Mutating a nanobody against an EVE domain-containing protein

The target is an EVE domain-containing protein from the Terrabacteria group.

Target sequence, possibly one domain of the full protein: MAYWLMKTEPNEYSYDNLVNEGITVWDGISNALALKYLRTMKIGDTALIYHTGKERKIVGTAEIVSLPYPNPTLDDPKLLVIQVKVGNRICNPIHLKQIKQDEYFAGFDLVKLPRLSIVPVSVPYWQRLQEMANG

Starting nanobody, numbered sequentially rather than by an antibody scheme: QVQLQESGGGLVQAGGSLRLSCAASGRTFGINAMGWFRQAPGTEREFVAAIALIFGSAYYADSVKGRFTISIDKAKNTVYLQMNSLKPEDTAVYYCAAKVGGISGPSYNYWGQGTQVTVSS

Predicted complex (target, then binder):
Amino acid sequence: MAYWLMKTEPNEYSYDNLVNEGITVWDGISNALALKYLRTMKIGDTALIYHTGKERKIVGTAEIVSLPYPNPTLDDPKLLVIQVKVGNRICNPIHLKQIKQDEYFAGFDLVKLPRLSIVPVSVPYWQRLQEMANG
Amino acid sequence: QVQLQESGGGLVQAGGSLRLSCAASGRTFGINAMGWFRQAPGTEREFVAAIALIFGSAYYADSVKGRFTISIDKAKNTVYLQMNSLKPEDTAVYYCAAKVGGISGPSYNYWGQGTQVTVSS
């Protein structure tokens, strides 16, 4: 099982939208590094859903429920998408500010690569984030 | 340019079963997910179940989990909702919906006209 962080602009698609829809397709990824990570995702992987813009916070989880596949609405087979199923809302969202202030995350790509929309989350970072969410 | 036609609604006694069908026609390439929603008089439309078309993953509202099953016949572009152990609270107009876009597009893009399900006690 691998862990991911996936970014969305909440005014365009929020975690509440995912709750109301149950399952969606994560599309609109064109950055080469993000697509490289997407190609390695497996069914059952866990994603942290991150709200960009003014919010800049981790708000909930989702589950990867498909292999990556070409977006059927486009003619470019390199532009991949993946299906996600709603997971659990995080009652106390984790703000980017908290992550940046924590020296533990100095090497975390959420901090180092702010434009990357698919971010791998190592097991140690996952565990630290869970500790932050609980208290 | 997707047309959705629901069928299979009707009157049923509590504890009974119904199977709803939703046939999609027109430009069906690119539909990513199909779902069922319902609306009782004086309430907002609520999510019931959804299925992702390519890999067949399904998700259910808590209120119907274990009683309803969503499935798809991709060759016929038809989605089914098997409704078992029906309760009077399940009484509503049931709408089929289809989603073409993902997070970069609108929510469910296409809707059927609805089919009435009435569960009597």

All structures and binding effects here come from computation, and none is measured.

The first mutant is N32A, in CDR1 of the binder. Its predicted grip on the target is about the same as the starting design's. Asn32 rests against Val25, on a strand of the target, and Ala32 keeps that contact with only a methyl group. The asparagine amide therefore seems to add little against this nonpolar neighbour. The starting sequence remains the working design.

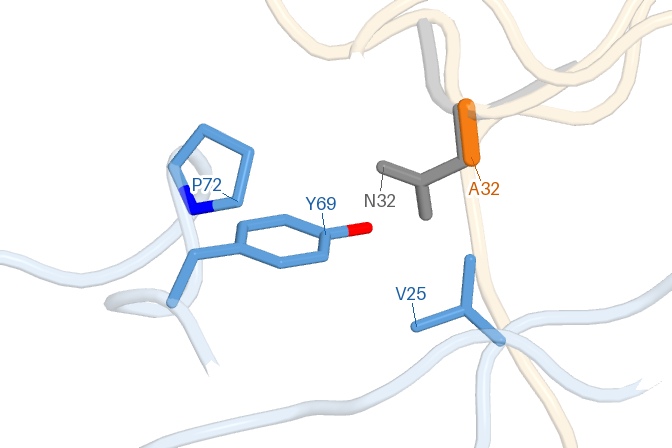
N32A near target Val25, Tyr69 and Pro72, with the old side chain in gray, the new one in orange and the target's residues in blue. Here and below, any dashes link polar atoms that lie close in one sampled model; only those that persist from model to model count as bonds in the text.

Next is Y108R, in CDR3, which greatly weakens predicted affinity. The binder's Tyr108 lies against Glu21, a helix residue of the target. An arginine might be expected to pair with that glutamate, but the mutant has no reliable modelled pose, so its contacts cannot be read. One inference is that the flat ring provides a fit that a flexible, charged chain cannot replace. Tyr108 stays.

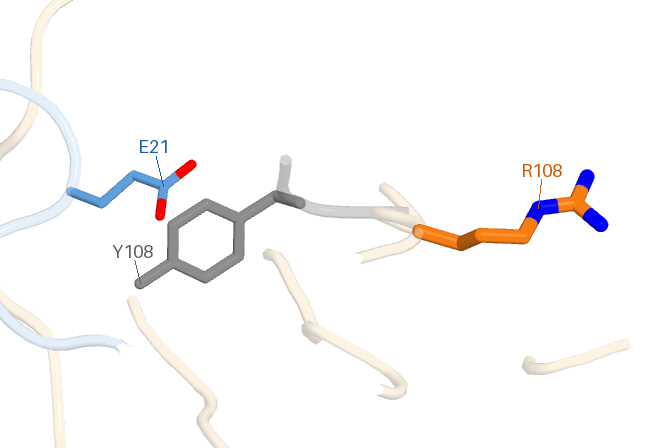
Y108R beside target Glu21, with the mutant laid onto the earlier design's pose.

The third mutant combines F29S and N32Y in CDR1 with N109D in CDR3, and the affinity prediction is down. Tyr32 keeps the contact with target Val25 and extends to Thr24. Ser29 grazes target Pro72, whereas Phe29 has no lasting contact, and position 109 has none as either asparagine or aspartate. Elsewhere, the binder's framework residue Phe47 loses touch with target Asn20. These small shifts do not clearly explain the decline, and no single mutation can be blamed. The set is dropped.

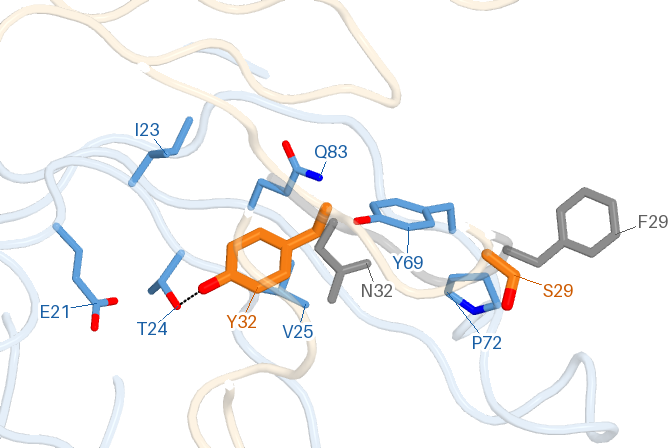
N32Y and F29S, with target residues including Thr24, Val25, Pro72 and Gln83.

With F29S alone, the binder is expected to hold the target about as tightly as the working design does. Trading the ring for a small polar side chain again brings only a glancing contact with target Pro72. Position 29 appears peripheral, and this mutation by itself does not reproduce the preceding decline. The working design keeps Phe29.

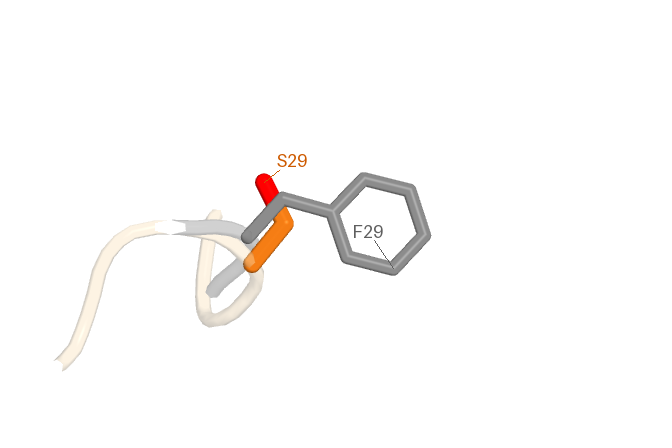
F29S, with no target residue close enough to be drawn.

For F55Q and S57M in CDR2, together with G101S in CDR3, predicted binding moves downward. In the working design, Phe55 covers target Ser66, Leu67 and Tyr69. Ser57 sits against the target's loop residue Val65 and hydrogen-bonds to its backbone, while Gly101 only brushes target Asp27. The mutant's placement is too uncertain to give new contacts. Losing an aromatic face, losing a hydroxyl or stiffening CDR3 could each matter, but the effects cannot be separated. None is kept.

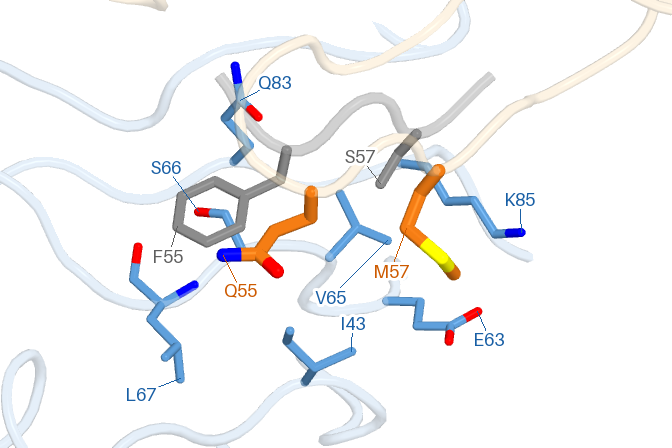
F55Q and S57M, with target residues including Val65, Ser66 and Leu67.

The S104R mutant, changed in CDR3, has a modelled grip no tighter or looser than before. Ser104 hydrogen-bonds to the target's loop residue Asp27 through both its backbone and its side chain. Arg104 retains the backbone bond, lies along Asp27 and Gly28, and forms a salt bridge with target Glu12. That new pairing may merely offset the lost hydroxyl bond and the cost of ordering a long side chain. Ser104 is retained.

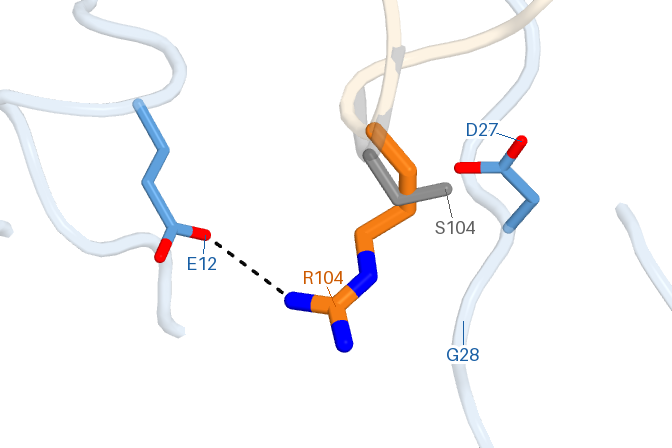
S104R with target Glu12, Asp27 and Gly28.

N32D, back in CDR1, sharply weakens predicted affinity. The contact between Asn32 and target Val25 is the one that alanine also manages, yet with aspartate no dependable pose emerges. Aspartate is almost the same size as asparagine, so charge is the likely problem. A carboxylate is costly to strip of water, and a valine offers it nothing in return. The mutation is set aside.

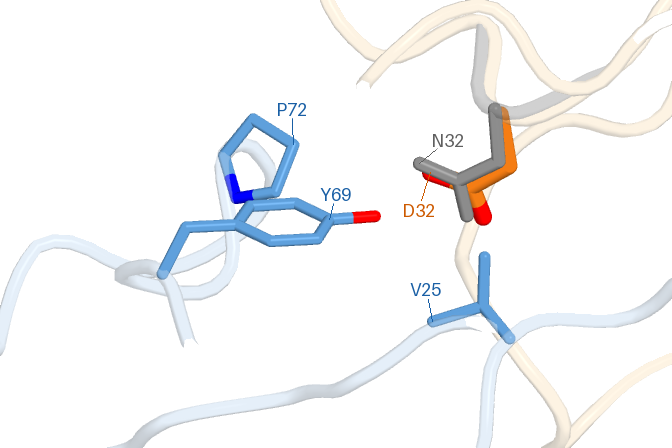
N32D near target Val25, Tyr69 and Pro72, with the mutant laid onto the earlier design's pose.

The next mutation is I103F in CDR3, and the computed affinity comes back lower. Ile103 nestles against target Tyr13 and Trp26, while its backbone hydrogen-bonds to the backbone of Val25 and to Asp27. The complex with Phe103 cannot be modelled with confidence. Both side chains are hydrophobic, which points to shape: a larger, rigid ring may not fit beside the target's aromatics without pulling those backbone bonds apart. Ile103 stays.

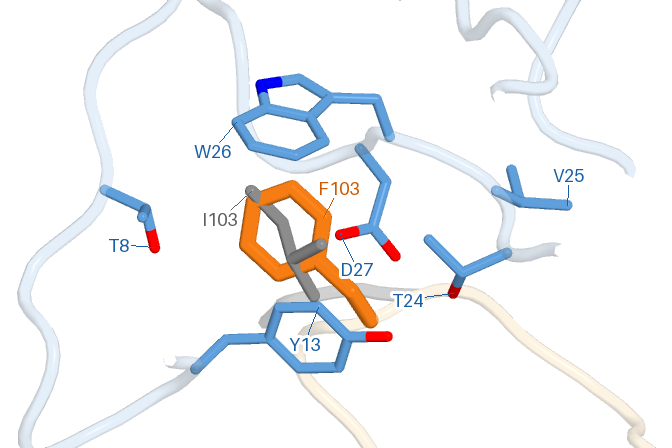
I103F, with target residues including Tyr13, Val25, Trp26 and Asp27.

Following F55Y in CDR2, the binder is predicted to bind about as tightly as the working design. Like Phe55, Tyr55 lies over target Ser66 and Leu67, but it touches Ile43 in place of Tyr69. The added hydroxyl finds no hydrogen-bond partner on the target. This loop surface seems to accept either ring, with one contact traded for another, and Phe55 remains.

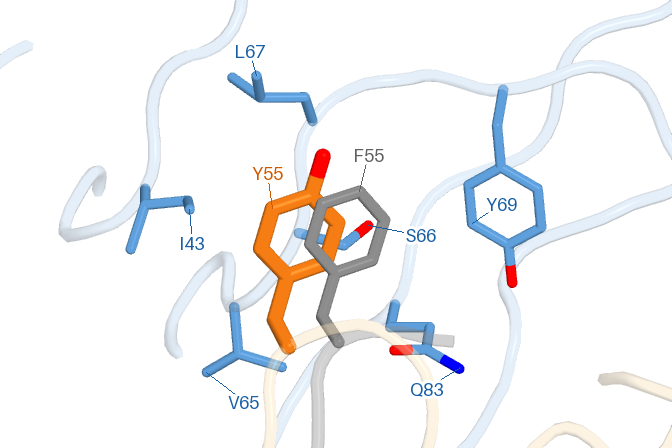
F55Y, with target residues including Ile43, Ser66, Leu67 and Tyr69.

For Y59L, also in CDR2, the direction of predicted binding is downward. Tyr59 spans target Gly22, Ile23, Lys85 and Val86, reaching across a loop and two strand segments. The leucine mutant does not settle into a trustworthy pose. Glycine leaves backbone exposed and lysine has a long aliphatic stem, both good surfaces for a flat ring, and a shorter, branched leucine probably covers them less well. Tyr59 is kept.

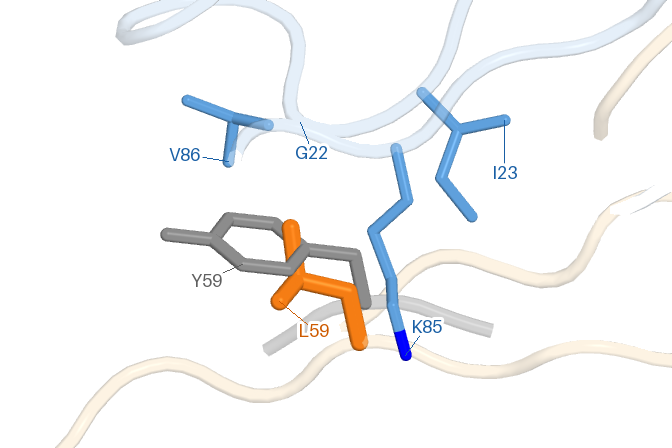
Y59L with target Gly22, Ile23, Lys85 and Val86.

A mutant with F55D in CDR2 and V100H and S107D in CDR3 has a far looser predicted grip. In the working design, Phe55 covers target Ser66, Leu67 and Tyr69, Val100 just reaches Thr73, and Ser107 hydrogen-bonds to Glu21. No credible pose is available for the new side chains. Asp55 would put a charge on a partly nonpolar patch, and Asp107 could repel Glu21. Either is a plausible cause, though neither is isolated from the other or from His100. All are discarded.

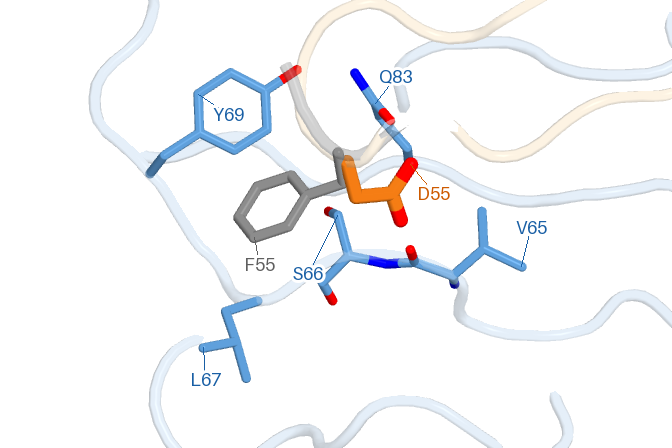
F55D near target Val65, Ser66, Leu67, Tyr69 and Gln83, with the mutant laid onto the earlier design's pose.

The next mutant joins N32Y in CDR1 with S107G and N109D in CDR3, and it greatly improves predicted affinity. Where Asn32 meets only target Val25, Tyr32 lies against Thr24, Val25 and Gln83 and hydrogen-bonds to the Val25 backbone. Gly107 bonds to target Glu21 through its backbone, replacing the serine's side-chain bond, and Asp109 still makes no lasting contact. The binder's Pro106 now meets target Tyr13. In exchange, CDR2 loosens: Ile54 leaves target Tyr69, Phe55 leaves Leu67, and Tyr59 leaves Ile23.

N32Y and N109D are also in the third mutant, which fares worse with F29S present and Ser107 intact. Glycine's flexibility may let CDR3 settle in a way that also seats Tyr32 better, but S107G is not tested alone, so the credit belongs to the combination. All three mutations are carried forward as the new working design.

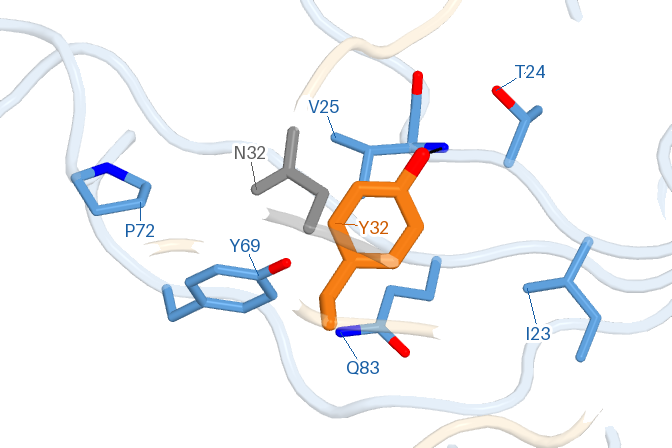
N32Y, with target residues including Thr24, Val25 and Gln83.

With A58T in CDR2 and K99N and P106R in CDR3, the affinity prediction is far below the new working design's. Thr58 preserves the backbone hydrogen bond from Ala58 to target Lys85. Lys99 lies along target Glu21 and Thr24 and forms a salt bridge with Glu21, whereas the shorter, neutral Asn99 only hydrogen-bonds to Thr24. Arg106 gives up the proline's contact with target Tyr13 and scarcely reaches Glu21. The binder's Tyr32 also shifts toward target Asn71 and Pro72, losing Thr24 and its bond to the Val25 backbone. The lost salt bridge and the lost proline contact are both reasonable suspects, but they cannot be told apart here. The set is not adopted.

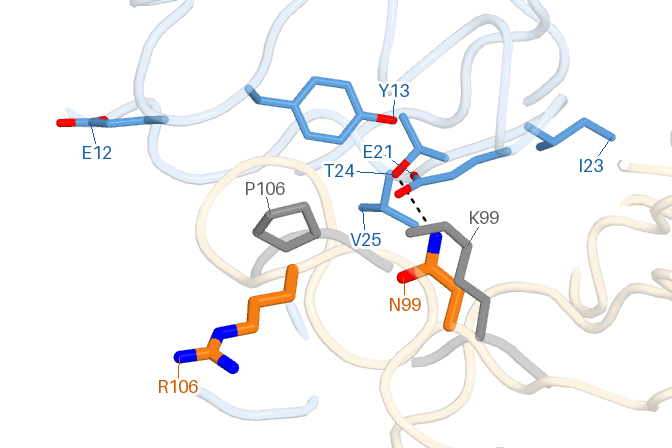
K99N and P106R, with target residues including Tyr13, Glu21 and Thr24.

After G105S in CDR3, the binder is expected to bind more tightly than the working design. Neither Gly105 nor Ser105 has a persistent contact with the target, so the contacts do not explain the gain. Serine allows fewer backbone conformations than glycine and might steady the loop between Ile103 and Pro106, though that is conjecture. G105S joins the working design.

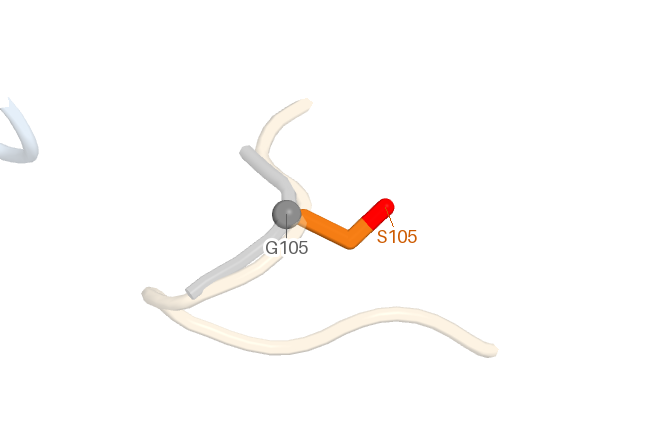
G105S, with no target residue close enough to be drawn.

For Y108D in CDR3, predicted binding turns steeply downward. In the working design, Tyr108 rests on target Glu21 and also hydrogen-bonds to its backbone. Asp108 holds no steady contact at all. The change spreads through the binder: Tyr32 swaps its bond to the target's Val25 backbone for one to Thr24, Ala33 loses Ile23, and Phe47 loses Asn20. Ile54 and Tyr59 regain target Tyr69 and Ile23, respectively, which is evidently not enough. Loss of the ring is the likely cause, perhaps compounded by placing an acid near a glutamate. Tyr108 stays.

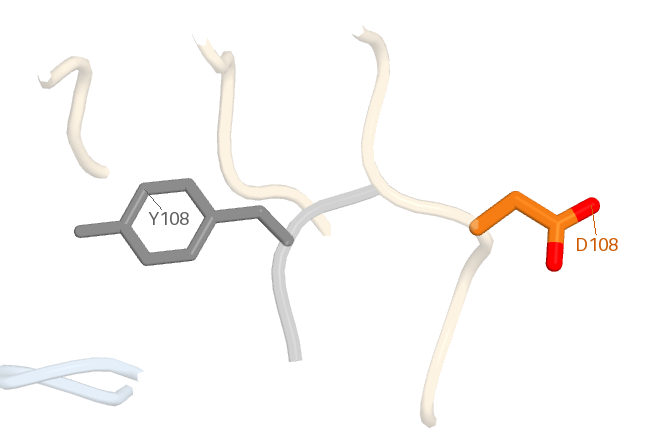
Y108D, with the old binder laid onto the new pose and no target residue close enough to be drawn.

Y108R, now made on the current working design, gives a much looser predicted grip. It removes the tyrosine that lies on target Glu21 and bonds to its backbone, and once again the arginine mutant cannot be placed reliably. Both positive and negative replacements fare badly here, which suggests that the tyrosine's shape and hydrogen bonding matter more than charge pairing. The working design is unchanged.

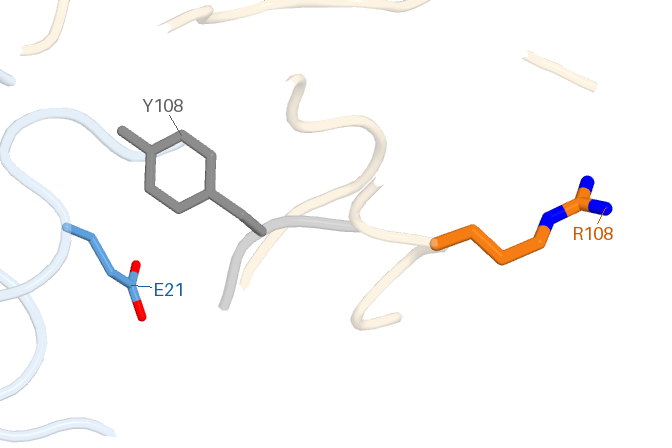
Y108R beside target Glu21, with the mutant laid onto the earlier design's pose.

Y59F in CDR2, combined with G101D and I103T in CDR3, strongly weakens predicted affinity. Before the change, Tyr59 covers target Gly22, Lys85 and Val86, Gly101 skims Thr24, and Ile103 fits against Tyr13 and Trp26 while bonding to Val25 and Asp27. The mutant's pose is too doubtful to interpret. Threonine would offer less nonpolar surface to the target's aromatics, Asp101 would add a charge not far from target Asp27, and Phe59 lacks the hydroxyl. Their separate effects are unknown, and none is kept.

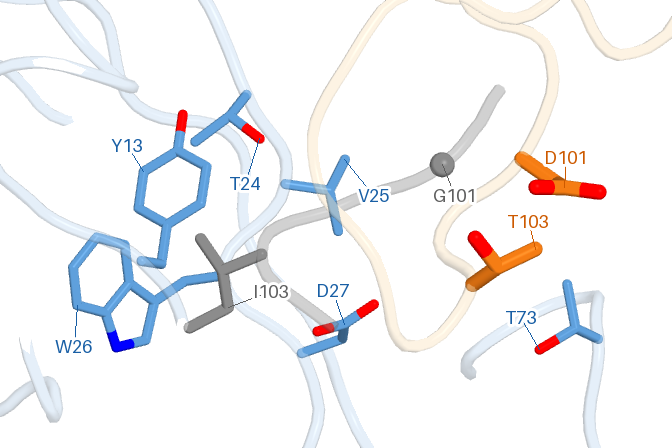
I103T and G101D near target Tyr13, Thr24, Trp26 and Asp27, with the mutant laid onto the earlier design's pose.

The best design overall carries N32Y, G105S, S107G and N109D. It is predicted to bind far better than the starting nanobody, and its interface is modelled with confidence.

Final sequence: QVQLQESGGGLVQAGGSLRLSCAASGRTFGIYAMGWFRQAPGTEREFVAAIALIFGSAYYADSVKGRFTISIDKAKNTVYLQMNSLKPEDTAVYYCAAKVGGISSPGYDYWGQGTQVTVSS

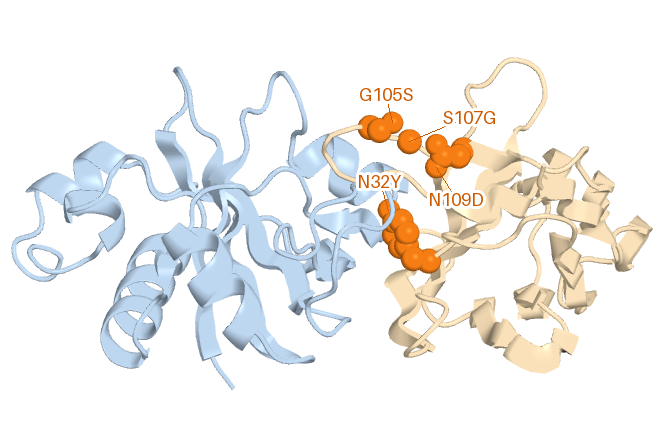
The whole final complex, with the target in pale blue, the binder in pale orange and the side chains that differ from the start as orange spheres.

The predictions favor a binder that follows the target from Glu21 to Asp27, combining backbone hydrogen bonds with well-fitted nonpolar surfaces. Around target Glu21, they favor Tyr108, with Lys99 supplying a salt bridge and Phe47 resting nearby. At target Tyr13 and Trp26, they favor a compact, branched hydrophobic residue, Ile103, with Pro106 also meeting Tyr13. Along target Thr24, Val25 and Gln83, Tyr32 does well in company with Gly107 and Asp109, though it is no general improvement. Ser105 helps without touching the target.

In CDR2, the predictions favor Tyr59 over leucine against target Gly22, Lys85 and Val86, and accept phenylalanine or tyrosine at position 55. Position 104 takes serine or arginine, both of which keep the backbone bond to target Asp27, and position 29 tolerates serine on its own. The clearest things to avoid are aspartate at 32, either charge at 108 and a bulky ring at 103. Acids at 55, 101 and 107 and replacements of Lys99 or Pro106 are also suspect, but they appear only in combinations, so the case against each is less certain.